Fitting a nanobody to the mixed surface of an IrrE N-terminal-like protein

The chemical problem at this site is that greasy and charged groups sit side by side. The target, an IrrE N-terminal-like domain-containing protein from Candidatus Pacearchaeota, presents strands bearing hydrophobic side chains and a glutamate, beside loops carrying serine, arginine and aspartate. A binder has to cover the hydrocarbon without leaving polar groups buried and unpaired.

Target sequence: MGVYQGYQIFMRHHGKVIPLSLQEGHSGFFEVIRSIDIIAIGVNESLTQPEKVKTIIHEFVHLGIEREHIFGDYNSNPFNNMDKNDFTRYEENVESLTQDIYNCQPRFVEHIMQRFLRKD

Starting nanobody: QVQLQESGGGLVQAGGSLRLSCAVSGITFSSTSMYWYRQAPGKQRELVAIITPKGLILYADSAKGRFTISRDNTKNTVYLQMDNLKPEDTAVYYCNAEWRGTSYWGQGTQVTVSS

In silico complex, binder last:
Amino acid sequence: MGVYQGYQIFMRHHGKVIPLSLQEGHSGFFEVIRSIDIIAIGVNESLTQPEKVKTIIHEFVHLGIEREHIFGDYNSNPFNNMDKNDFTRYEENVESLTQDIYNCQPRFVEHIMQRFLRKD
Amino acid sequence: QVQLQESGGGLVQAGGSLRLSCAVSGITFSSTSMYWYRQAPGKQRELVAIITPKGLILYADSAKGRFTISRDNTKNTVYLQMDNLKPEDTAVYYCNAEWRGTSYWGQGTQVTVSS
């Protein structure tokens, strides 16, 4: 399943979840920092805990799908070169998968919350 | 060609502040991760801070809470604001860019913090 592949890649590459002040409507993103072998997920800090969990899952889905391209040249990555209609369709598919995982994988959801969002 | 030029270093008393700048040319700055490293005498060069094109920021533990990295894409410049400086912050500070798989370095700027 693509989300578990994304999670595994994230953890293998010293994954970090980082709270950020993002504009309204922006939940999060991932970035690969190749020179220090880090994958980082930025999460809008104003989100509720359930929304933060969904955001992290959403980025794991992206990582899983895009896995063959995330360590290559940015401009050659087909996921950075989609037209608007293809990008919208892609994001809708990622969101649909995210909702399915959130609703149907409660142990994974709890694991993400404990591992990345627990404040102690 | 790609050029990175640091400025803003100098001598400062402990507890003081400095703002480093790094002007960058010859790359697409807005799509480039920018880094600050430092190297104290007799030590290996260490990462201080990173700012990515999407605005994600990471700090080394020694810099958290005291240093602030920022960027101005209109000026192709990355900054490091250093507050509450300590003698152990004494080092040569280097600007670094990772662009299209290649790492580019400035010549460095000396920061000296006296007690």

All structures and changes in binding described here are computed, and none is confirmed by experiment. Numbering runs sequentially along each chain rather than following an antibody scheme.

At the start, the binder's CDR2 lies across the target's strands, around I18, F29, E31 and I33. Binder Y35 and E98 hydrogen-bond to target S35, and framework L47 rests against target I36. Each round makes an edit to the incumbent, the best design so far.

Round 1 tries E98S in CDR3, and predicted binding is weaker. The glutamate hydrogen-bonds to the backbone of target S35, whereas the serine variant cannot be placed reliably on the target. Serine may be too short to reach that backbone. E98 stays.

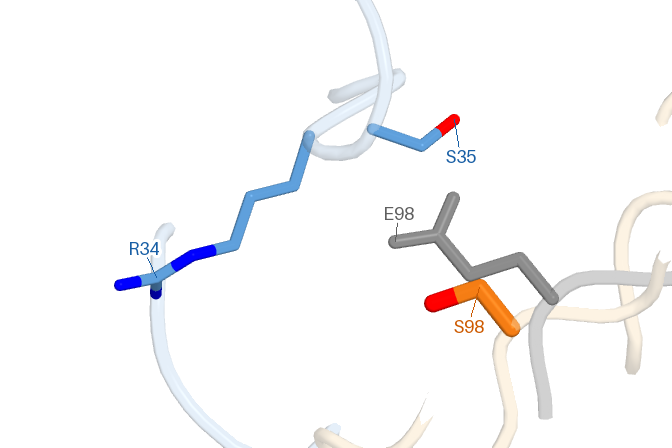
E98S near target R34 and S35, with the old side chain gray, the new one orange and target residues blue. The close-ups each come from a single predicted structure, whose polar contacts are dashed; only those that persist from model to model count as bonds in the text.

Round 2, K54R in CDR2, is level with the incumbent by the score. Both side chains lie against target F29 and E31 and hydrogen-bond to the F30 backbone. Arginine adds a salt bridge to E31 but loses the bond from its own backbone to that residue, perhaps an even trade. Lysine is retained.

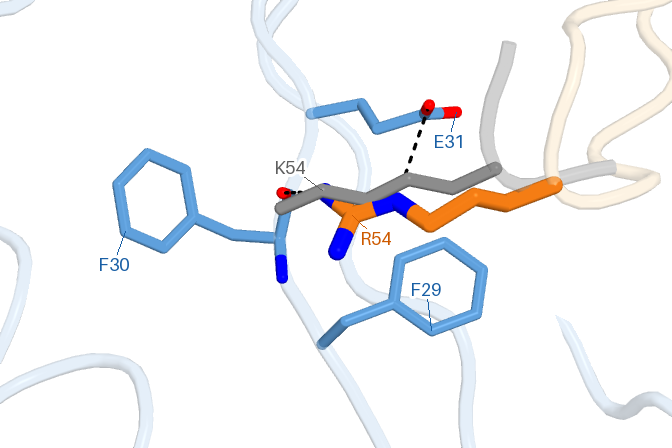
K54R beside target F29, F30 and E31.

Round 3 puts K54H at the same position and yields a poorer predicted binder. No dependable binding mode emerges to replace lysine's contacts with target F29, F30 and E31. Histidine is shorter, stiffer and mostly neutral, so the position plausibly prefers a long, flexible cation. The edit is dropped.

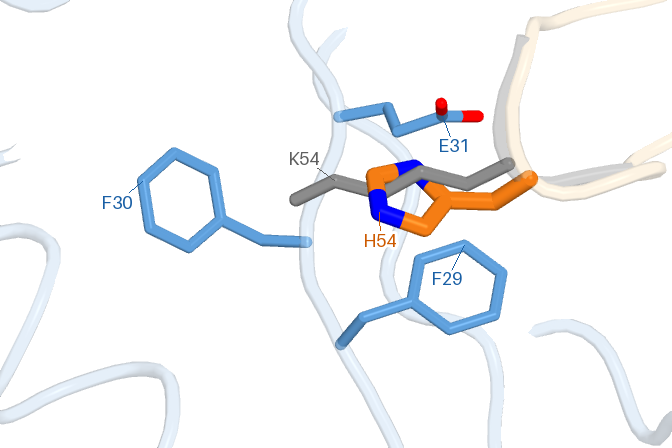
K54H with target F29, F30 and E31.

In round 4, T32S in CDR1 is superior by the score and becomes the incumbent. Neither residue keeps a steady contact with the target. The visible change is in CDR3, where binder R100 now leans on target Y74 and hydrogen-bonds to N75. Removing a methyl group may let the loops settle differently, but any such effect is indirect.

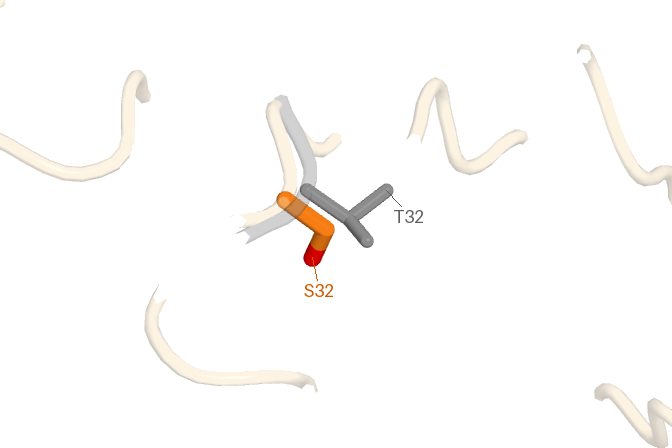
T32S, with no target residue near enough to be drawn.

Round 5 adds G101D in CDR3, which is expected to be a stronger binder and is carried forward. Glycine only grazes target R34. Aspartate forms a salt bridge with it, presses against D73 and Y74, and hydrogen-bonds to the Y74 backbone. These gains apparently outweigh both the nearby negative charge of D73 and the loss of binder R100's bond to N75.

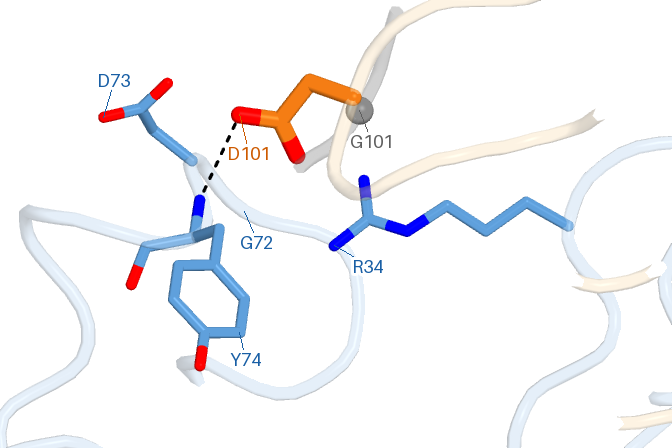
G101D among target R34, G72, D73 and Y74.

Round 6 revisits K54R on the updated incumbent, and predicted binding is about the same. Either residue touches target F29 and E31 and bonds to E31 through its backbone. Elsewhere, binder Y35 loses its hydrogen bond to target S35, at no evident cost. K54 remains.

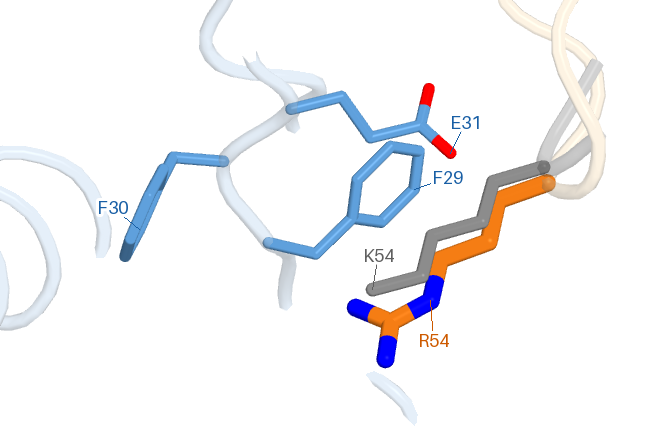
K54R next to target F29, F30 and E31.

Round 7 makes T52S in CDR2, giving a far poorer predicted binder. Threonine hydrogen-bonds to target E31 while fitting against E31 and I33. Serine keeps the bond but loses the close fit, which suggests that threonine's methyl group fills an important space. T52 is kept.

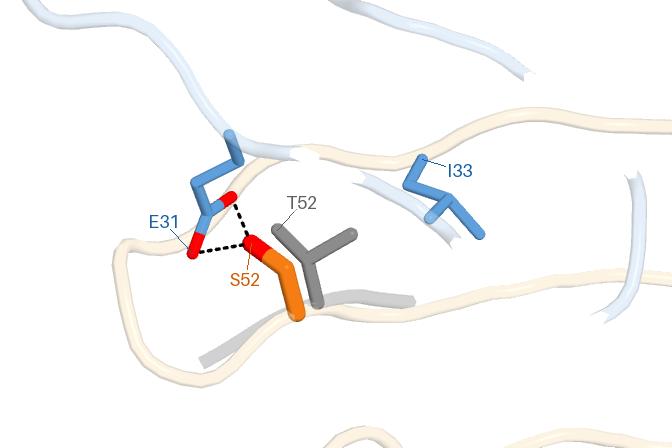
T52S facing target E31 and I33.

With L56I in CDR2, round 8 produces much stronger predicted binding and a new incumbent. Leucine contacts target I18, L20, F29 and E31. Isoleucine keeps I18 and F29, leaves L20 and E31, and reaches A40. The two are isomers, so shape is the likely cause: branching nearer the backbone may seat the side chain better on this hydrophobic patch.

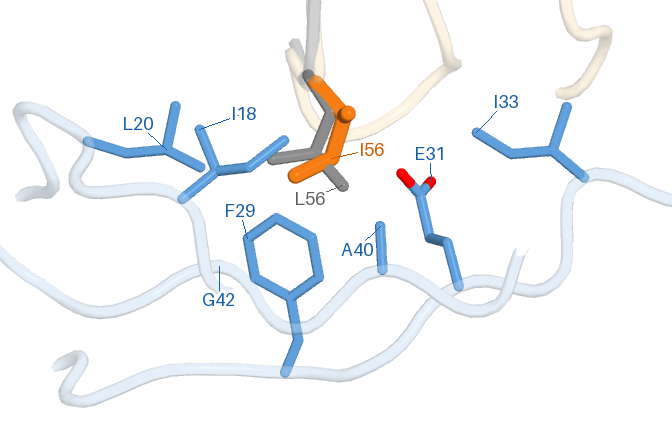
L56I amid target I18, L20, F29, E31 and A40.

Round 9 tests K54R alongside the new I56 and is neither superior nor inferior by the score. The contacts with target F29 and E31, including the backbone hydrogen bond, are unchanged. Arginine again seems to offer nothing extra, so lysine stays.

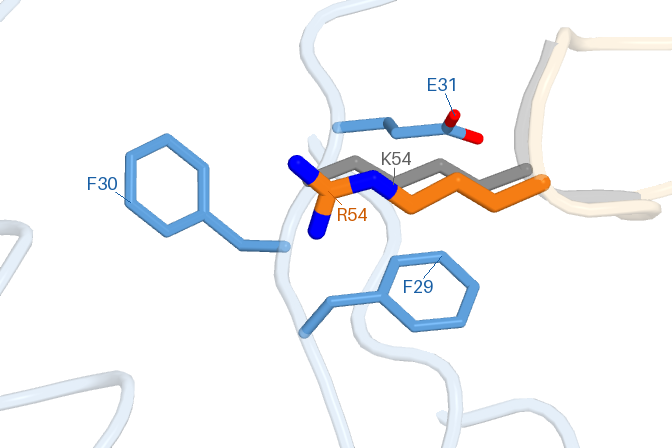
K54R against target F29, F30 and E31.

Round 10 brings Y35E in CDR1, a better predicted binder that takes over as incumbent. By now the tyrosine rests against target I33 and S35 without a hydrogen bond. Glutamate gives up that packing and bonds to S35, while binder E98 loses its own bond there. This exchange does not clearly explain the gain. An acid may suit the neighborhood of target R34, although no salt bridge from E35 appears.

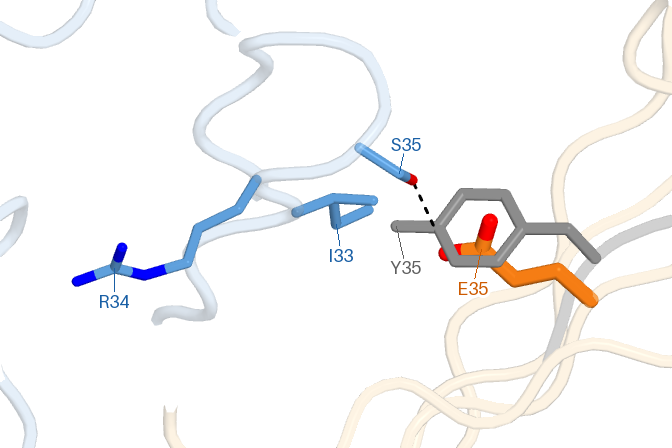
Y35E near target I33, R34 and S35.

In round 11, R100M in CDR3 is inferior by the score. Methionine lies against target Y74 as arginine does, but neighboring binder D101 loses its packing with Y74. Arginine may help position the loop, or offset the negative charge where D101 approaches target D73. R100 is retained.

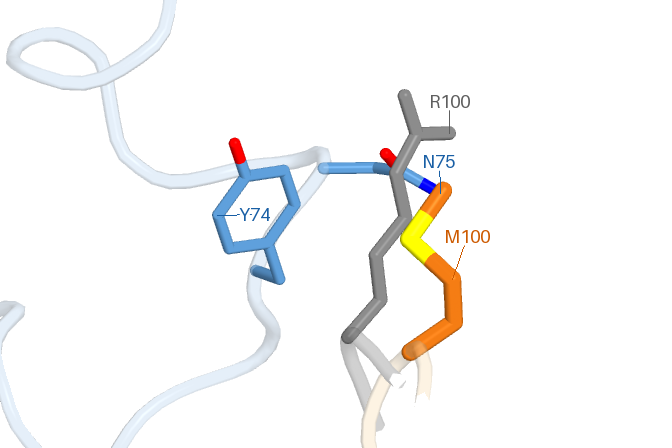
R100M beside target Y74 and N75.

Round 12 introduces G55F in CDR2, leaving predicted binding essentially unchanged. Like glycine, phenylalanine only brushes target L20, and binder I56 slips away from target I18. The ring seems to find no pocket to fill, and the edit is set aside.

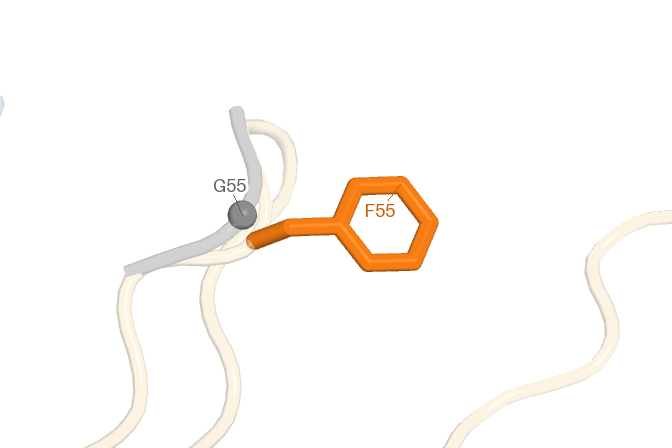
G55F, with no target residue within drawing range.

Round 13 tries T52I, which is expected to be a much weaker binder. Isoleucine still contacts target E31 and I33 but has no hydroxyl to bond with E31. Binder K54 also loses its packing and backbone bond with that glutamate. Together with the serine result, this suggests that position 52 needs both the hydroxyl and the methyl, so threonine stays.

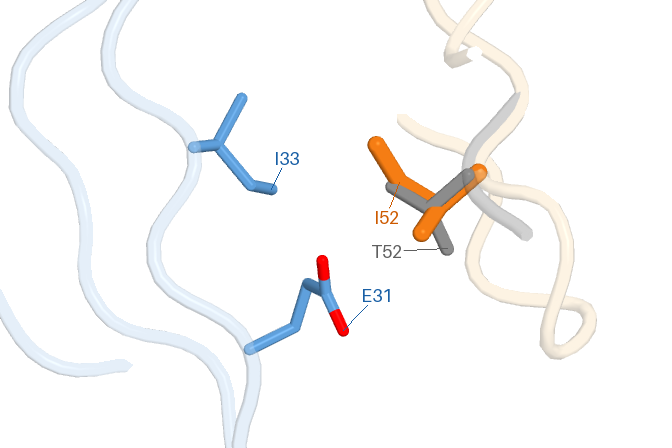
T52I against target E31 and I33.

Round 14, I50V in CDR2, ties with the incumbent by the score. Isoleucine spans target I33 and I36, while the shorter valine reaches only I33. Binder L58 picks up a contact with target I38, which may compensate. The incumbent keeps I50.

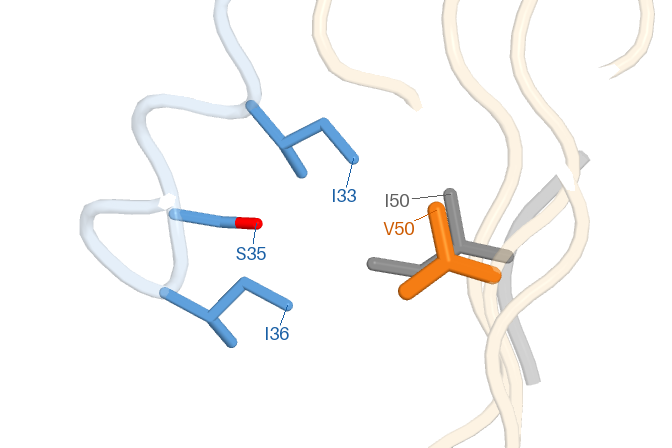
I50V near target I33, S35 and I36.

Round 15 substitutes I50L and gives an equally good predicted binder. Leucine preserves the contacts with target I33 and I36. This position appears less particular about branching than position 56, and the edit is not adopted.

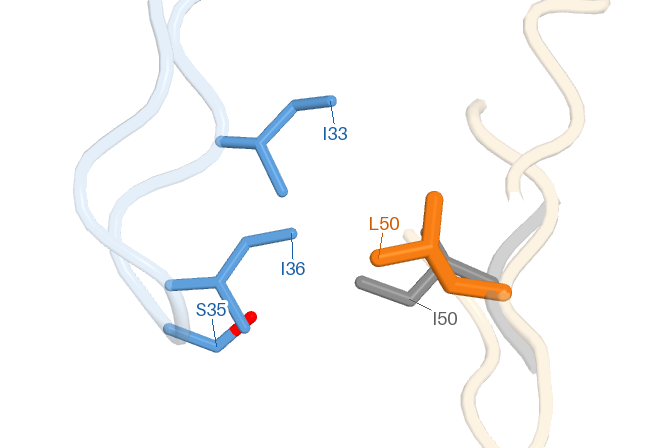
I50L alongside target I33, S35 and I36.

For L58W in CDR2, round 16 shows no real shift in predicted binding. Leucine skims target K16, I18, I33 and I36. Tryptophan settles against I36, but binder L47 loses its contact there, so one hydrophobic contact seems simply to replace another. L58 stays.

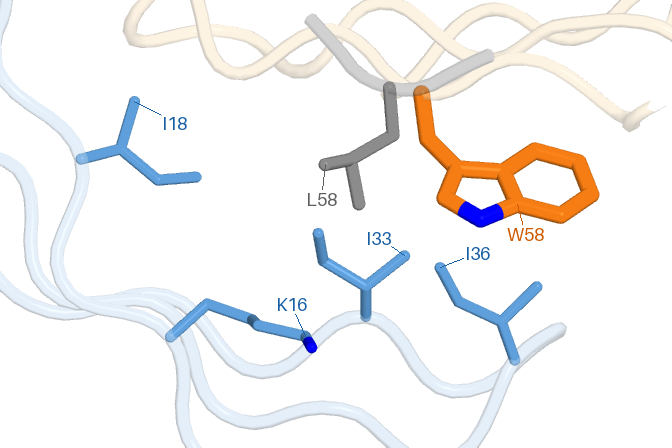
L58W among target K16, I18, I33 and I36.

Round 17 reverses a charge with E35R, and the result is far inferior by the score. Glutamate hydrogen-bonds to target S35, whereas the arginine variant has no trustworthy modelled position on the target. A long cation may crowd the interface or repel target R34, which would fit the order of glutamate, then tyrosine, then arginine. E35 is kept.

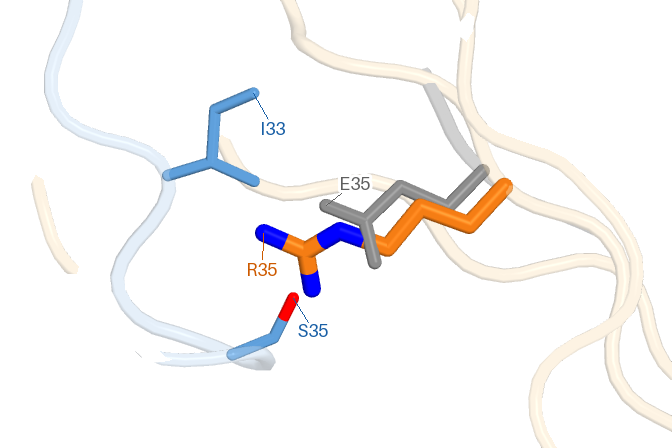
E35R by target I33 and S35.

The best design overall is T32S+Y35E+L56I+G101D. It is a far better predicted binder than the start, and its interface is modelled with confidence.

Final nanobody: QVQLQESGGGLVQAGGSLRLSCAVSGITFSSSSMEWYRQAPGKQRELVAIITPKGIILYADSAKGRFTISRDNTKNTVYLQMDNLKPEDTAVYYCNAEWRDTSYWGQGTQVTVSS

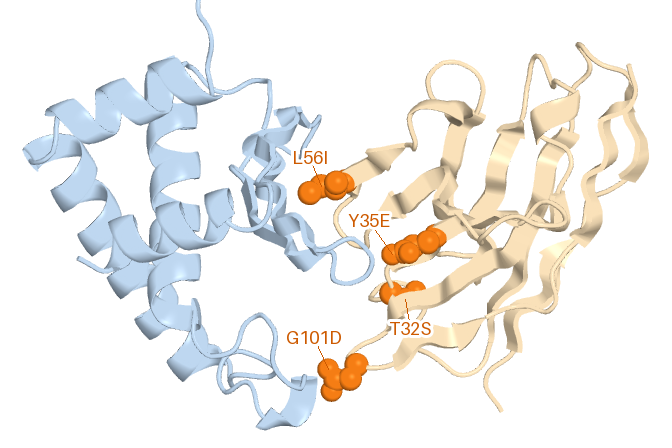
The whole final complex, with the target pale blue, the binder pale orange and side chains that differ from the start as orange spheres.

On the target's strands, the predictions favor a closely fitted CDR2. That means threonine at binder position 52 to bond with E31 and fit against I33, and isoleucine at 56 to cover I18, F29 and A40. Position 54 takes lysine or arginine beside F29 and E31. Position 50 accepts isoleucine, leucine or valine over I33, with binder L47 covering target I36.

Toward the target's loops and Y74, the predictions favor polar residues: glutamates at binder positions 35 and 98 facing S35, arginine at 100 against Y74, and aspartate at 101 bonding to the Y74 backbone. The D101 salt bridge to target R34 is absent from the final model, so it should not be relied on. Serine at binder position 32 seems to help indirectly.

The computed results argue against serine or isoleucine at binder position 52, arginine at 35, histidine at 54, serine at 98 and methionine at 100. Large aromatic rings at 55 or 58 bring no predicted benefit.